User: A lone aspartate stands out on a mostly helical patch of the DUF982 domain-containing protein from Rhizobium. I want to understand how a nanobody fits this site.

The target: MSLRDCGQGVDVMQHSHGVWSSWVTVVFEHDNVRTLASPREALDVLQGEWPRPGGPRHRNAVNACRGALDKTTPLAIARASFLSACGEAGMACAVTAACPPHPVSITIP

The starting nanobody: DVQLVESGGGSVQAGGSLRLSCAASGRTSDDMLFAWFRQAPGKEREFVVAIVRIDGTASYADSVKGRFTISVDNAKDTVYLQMNSLKPEDTAVYYCAAVENNDGSHRLTLYWGLGTQVTVSS

Advisor: That aspartate is the target's Asp70, the only acidic residue in the patch. Numbering runs sequentially along each chain, without an antibody scheme, and every swap is in the nanobody. All structures and binding effects here are computed, not measured.

User: What happens with lysine in place of Asp31 and tyrosine in place of Thr57?

Advisor: The pair is predicted to diminish binding sharply. In CDR1, Asp31 hydrogen-bonds to the target's Asn60, while Thr57 in CDR2 has no steady partner. The variant cannot be placed reliably, but lysine's reversed charge may suit the region near the target's Arg57 poorly. The start remains the running best.

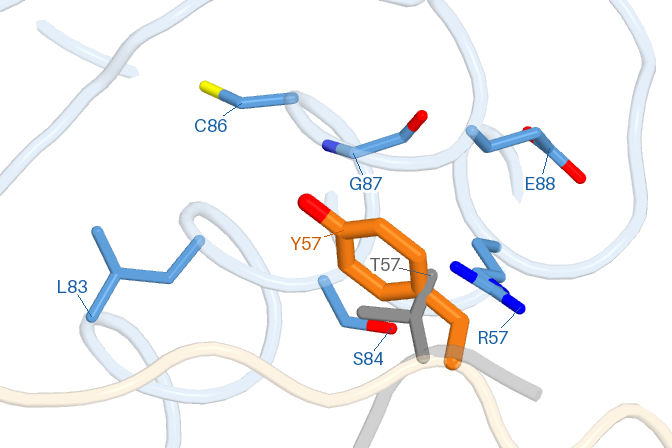
Tyrosine in place of Thr57, with the old side chain gray, the new one orange, and target residues including Arg57, Leu83 and Gly87 blue. Each close-up shows one of several predicted models, with close polar atoms joined by dashes; a bond that most other predictions lack is treated as absent in the text.

User: And leucine in place of Glu100, with proline in place of His106?

Advisor: The predicted effect is strongly positive, and both CDR3 swaps enter the running best. Position 100 makes no steady contact either way. His106 grazes the target's Asn63 and Arg66, and proline only Asn63. The nanobody's Asp31 gains packing against the target's Pro56 and Asn60, while its Asn101 loses packing on Asn60 and a hydrogen bond to Asn63. Proline may stiffen the loop helpfully, but neither swap can be credited alone.

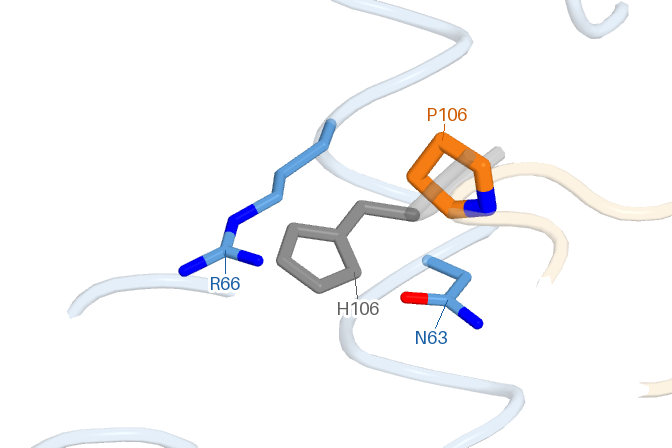
Proline in place of His106, beside the target's Asn63 and Arg66.

User: How about threonine in place of Ala58 and isoleucine in place of Val99?

Advisor: Predicted binding diminishes greatly, so neither stays. Isoleucine rests on the target's Ile77 as valine does, and threonine brushes the target's Leu83, where alanine has no steady contact. New hydrogen bonds form elsewhere, but the nanobody's Asp31 and Leu33 lose their packing on the target's Pro56 and Ala80. The extra bulk may shift the fit.

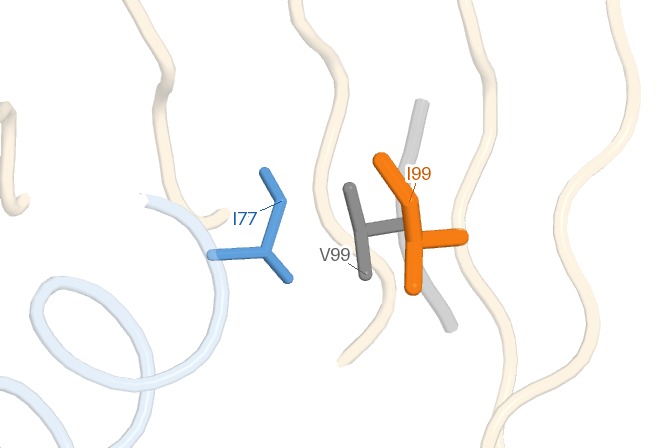
Isoleucine in place of Val99, with the target's Ile77.

User: What about threonine in place of Val99 and valine in place of Arg107?

Advisor: The predicted effect is strongly negative. Arg107, in CDR3, lies against the target's Arg66 and Gly67 and forms a salt bridge with Asp70. Short, uncharged valine merely skims the target's Asn63, and the more polar threonine hardly meets its Ile77. The nanobody's Asp31 also loses contacts.

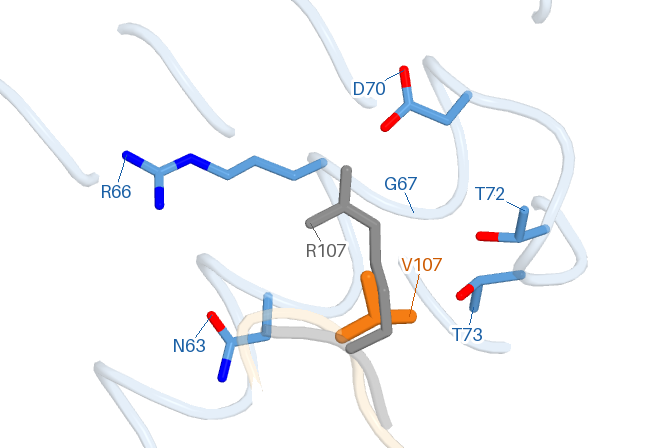
Valine in place of Arg107, near the target's Asn63, Arg66, Gly67 and Asp70.

User: Take glycine in place of Pro106 and tyrosine in place of Leu110.

Advisor: Together they are predicted to diminish binding severely, leaving no dependable pose. Leu110 in CDR3 normally covers the target's Pro74. Tyrosine could crowd that spot, or glycine could loosen the loop.

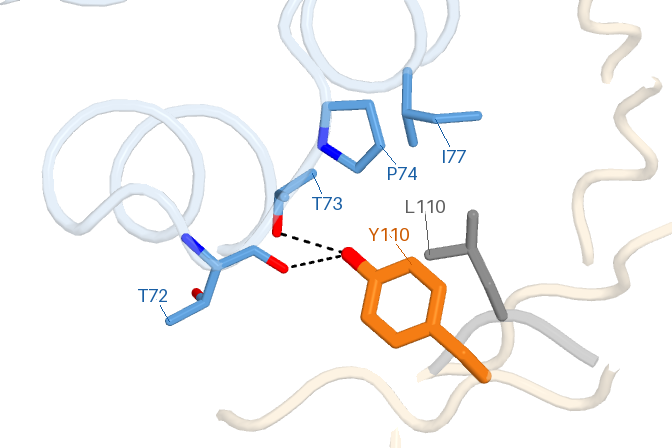
Tyrosine in place of Leu110, near the target's Pro74 and Ile77.

User: What comes of isoleucine in place of Thr28 and isoleucine in place of Thr57?

Advisor: This trial is predicted to boost binding, and both swaps join the running best. Position 28 in CDR1 has no steady contact before or after. Threonine at 57 grazes only the target's Leu83, whereas isoleucine also brushes its Arg57 and Gly87. The nanobody's Asp31 loses packing on the target's Asn60. A little more nonpolar coverage may help, though such light contacts explain little.

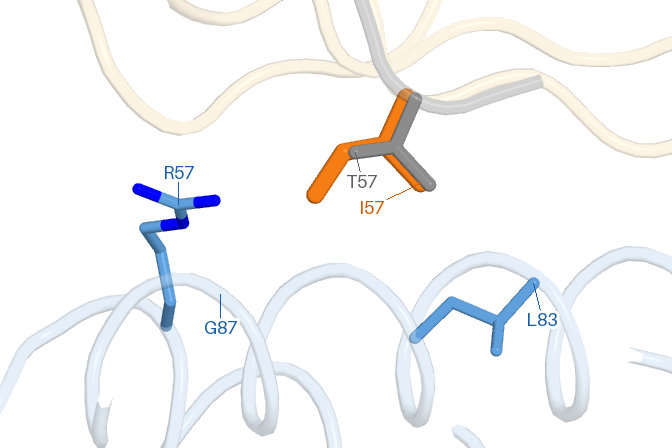
Isoleucine in place of Thr57, with the target's Arg57, Leu83 and Gly87.

User: And alanine in place of Val52, plus glutamine in place of Leu110?

Advisor: The predicted effect is heavily negative, and the pose is uncertain. Val52 in CDR2 sits against the target's Ser84, and Leu110 against its Pro74. Shrinking one and making the other polar plausibly weakens both contacts.

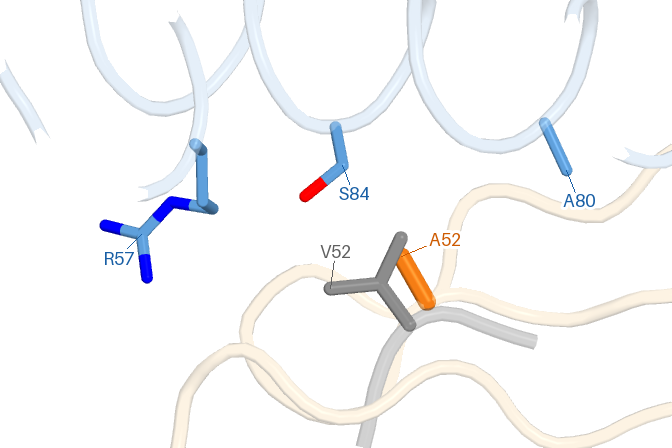
Alanine in place of Val52, near the target's Arg57, Ala80 and Ser84.

User: What of histidine in place of Asp31 and phenylalanine in place of Asp55?

Advisor: They are expected to diminish binding greatly. Asp31 touches the target's Pro56 and hydrogen-bonds to its Asn60, while Asp55 in CDR2 forms a salt bridge with its Arg57. No reliable pose emerges, but removing two acids near an arginine is a likely cost.

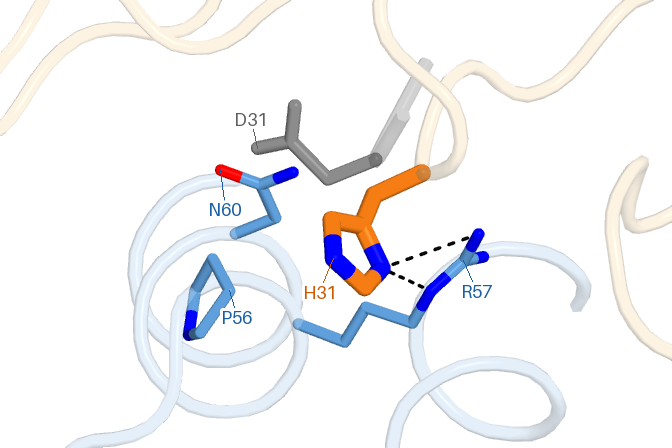
Histidine in place of Asp31, near the target's Pro56, Arg57 and Asn60.

User: Suppose we have serine in place of Asp55 and phenylalanine in place of Leu110.

Advisor: Again the predicted effect is strongly negative. Serine loses the bridge to the target's Arg57 and finds no steady partner. Phenylalanine keeps contact with the target's Pro74 and adds Ile77, and packing grows elsewhere, apparently without making up for the lost charge pair.

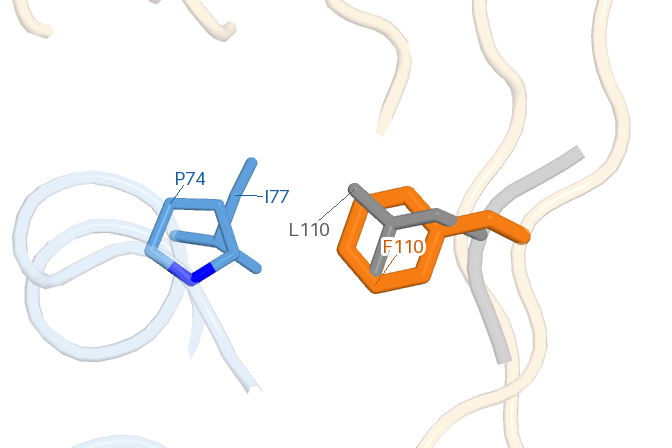
Phenylalanine in place of Leu110, with the target's Pro74 and Ile77.

User: What about asparagine in place of Arg107 and proline in place of Leu110?

Advisor: Modelled binding diminishes steeply, with no trustworthy pose. Asparagine lacks the charge that pairs with the target's Asp70, and proline may distort the backbone facing its Pro74.

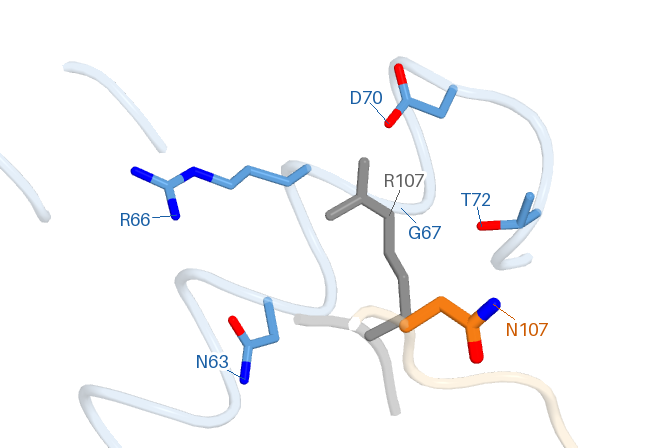
Asparagine in place of Arg107, near the target's Arg66, Gly67 and Asp70.

User: And methionine in place of Ala35, with glutamate in place of Asp55?

Advisor: A large negative effect is predicted. Ala35 in CDR1 just reaches the target's Ile77, perhaps leaving little room for methionine. Glutamate keeps the charge that pairs with the target's Arg57 but lengthens the side chain. With the pose unresolved, either could be responsible.

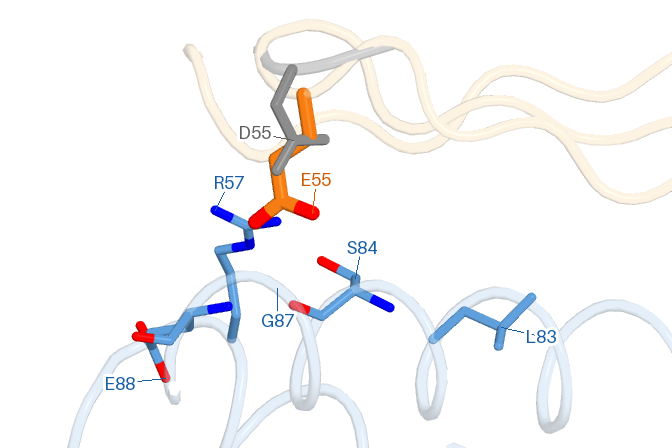
Glutamate in place of Asp55, laid onto the earlier design's pose near the target's Arg57 and Ser84.

User: How do phenylalanine in place of Ile57 and isoleucine in place of Leu110 fare?

Advisor: They are predicted to diminish binding markedly. Phenylalanine presses on the target's Leu83 but gives up light touches with its Arg57 and Gly87. Isoleucine still covers the target's Pro74. These contacts do not explain so large a drop.

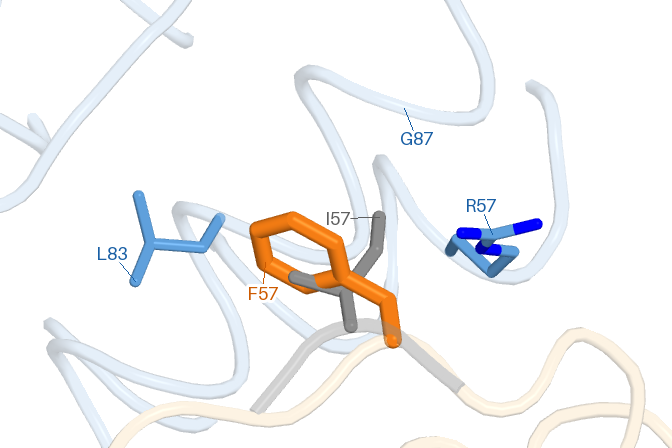
Phenylalanine in place of Ile57, with the target's Arg57, Leu83 and Gly87.

User: What about tyrosine in place of Pro106 and lysine in place of Arg107?

Advisor: The predicted effect is sharply negative. Tyrosine, like proline, only skims the target's Asn63. So does lysine, which despite its charge loses the target's Arg66, Gly67 and Asp70. The nanobody's Asp31 sheds contacts too. Arginine's longer reach and flat, hydrogen-bonding tip may be what this spot needs.

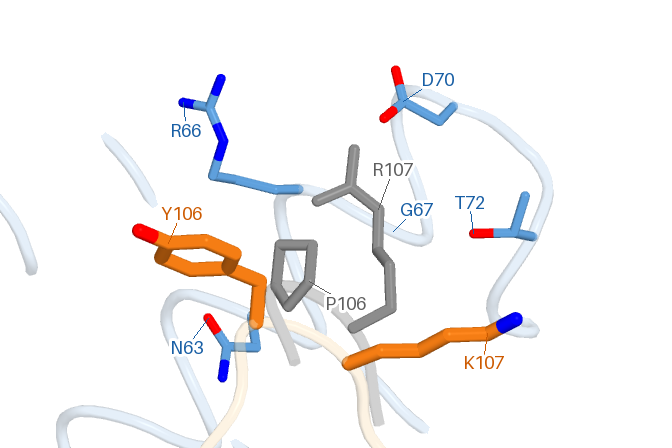
Lysine in place of Arg107 and tyrosine in place of Pro106, near the target's Asn63, Arg66 and Asp70.

User: And isoleucine in place of Met32, again with lysine in place of Arg107?

Advisor: This pairing is also predicted to diminish binding greatly, and yields no reliable pose. Met32 in CDR1 has no steady target contact, so suspicion falls on losing arginine, although isoleucine could disturb its own loop.

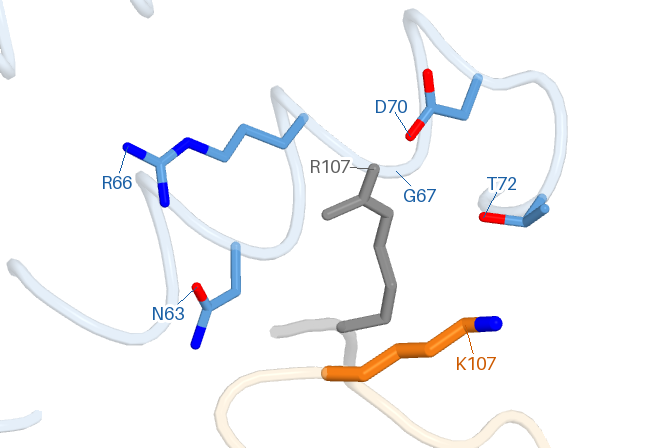
Lysine in place of Arg107, near the target's Arg66, Gly67 and Asp70.

User: Consider alanine in place of Leu33 and threonine in place of Arg107.

Advisor: The computed effect is strongly negative, and the placement is doubtful. Leu33 in CDR1 covers the target's small Ala80, where alanine would probably leave a gap. Threonine cannot form a salt bridge with Asp70.

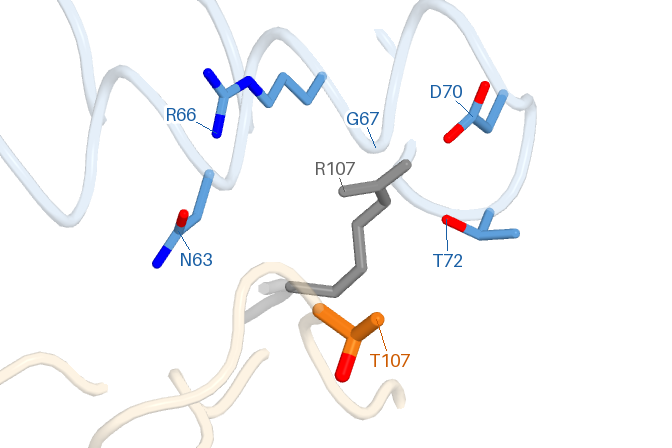
Threonine in place of Arg107, near the target's Arg66, Gly67 and Asp70.

User: What follows from serine in place of Asn101 and glutamate in place of Arg107?

Advisor: Predicted binding diminishes drastically. Serine in CDR3 hydrogen-bonds to the target's Asn60, which asparagine only grazes. Glutamate, however, loses arginine's contacts, merely brushes the target's Asn63, and may be repelled by Asp70. The nanobody's Asp31 and Ser105 also lose backbone hydrogen bonds.

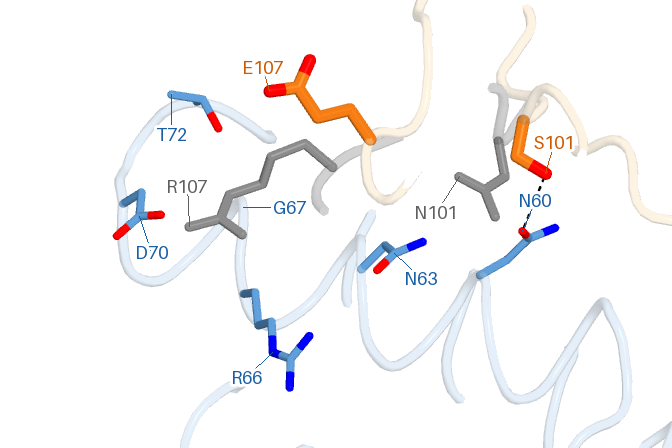
Glutamate in place of Arg107 and serine in place of Asn101, near the target's Asn60, Asn63 and Asp70.

User: And tyrosine in place of Pro106, with glutamate in place of Leu108?

Advisor: The predicted effect is very negative, with no dependable pose. Leu108 in CDR3 nestles against the target's Asn60 and Ala64, where burying a charge would probably be costly. Losing proline's rigidity may add to that.

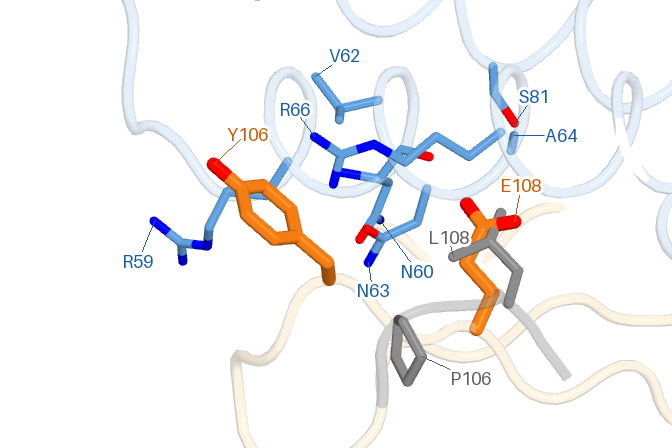
Glutamate in place of Leu108 and tyrosine in place of Pro106, laid onto the earlier design's pose near the target's Asn60, Asn63 and Ala64.

User: Which design is best overall, and what does this target want?

Advisor: The best carries Ile28, Ile57, Leu100 and Pro106. It has a confidently modelled interface and is predicted to bind far better than the start.

Its sequence: DVQLVESGGGSVQAGGSLRLSCAASGRISDDMLFAWFRQAPGKEREFVVAIVRIDGIASYADSVKGRFTISVDNAKDTVYLQMNSLKPEDTAVYYCAAVLNNDGSPRLTLYWGLGTQVTVSS

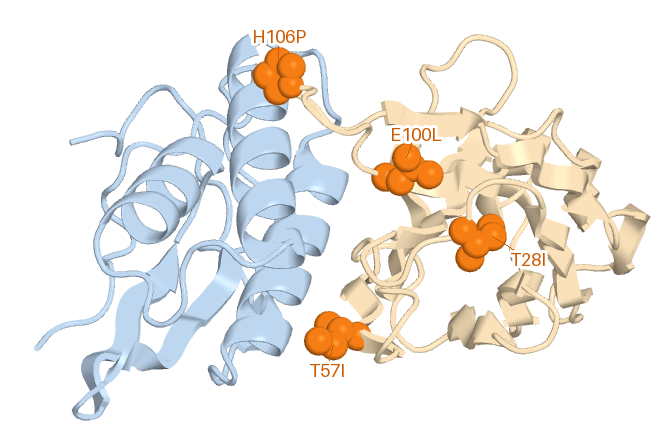
The final complex, with the target pale blue, the nanobody pale orange and side chains that differ from the start as orange spheres.

The predictions favor two charge pairs: the nanobody's Arg107 with the target's Asp70, and its Asp55 with the target's Arg57. They also favor keeping Asp31 to hydrogen-bond with the target's Asn60.

Elsewhere they favor closely fitting nonpolar side chains. The nanobody's Leu33, Val52, Val99, Leu108 and Leu110 meet the target's Ala80, Ser84, Ile77, Ala64 and Pro74, respectively, and its framework Phe37 and Phe47 cover the stretch from Pro74 to Ile77.

The predicted gains come from pairs of swaps at positions with little or no target contact. The predictions argue against replacing the charged anchors, even with residues of like charge, and against resizing the packed side chains or making them polar. Since every trial combines two swaps, each single position's role remains an inference.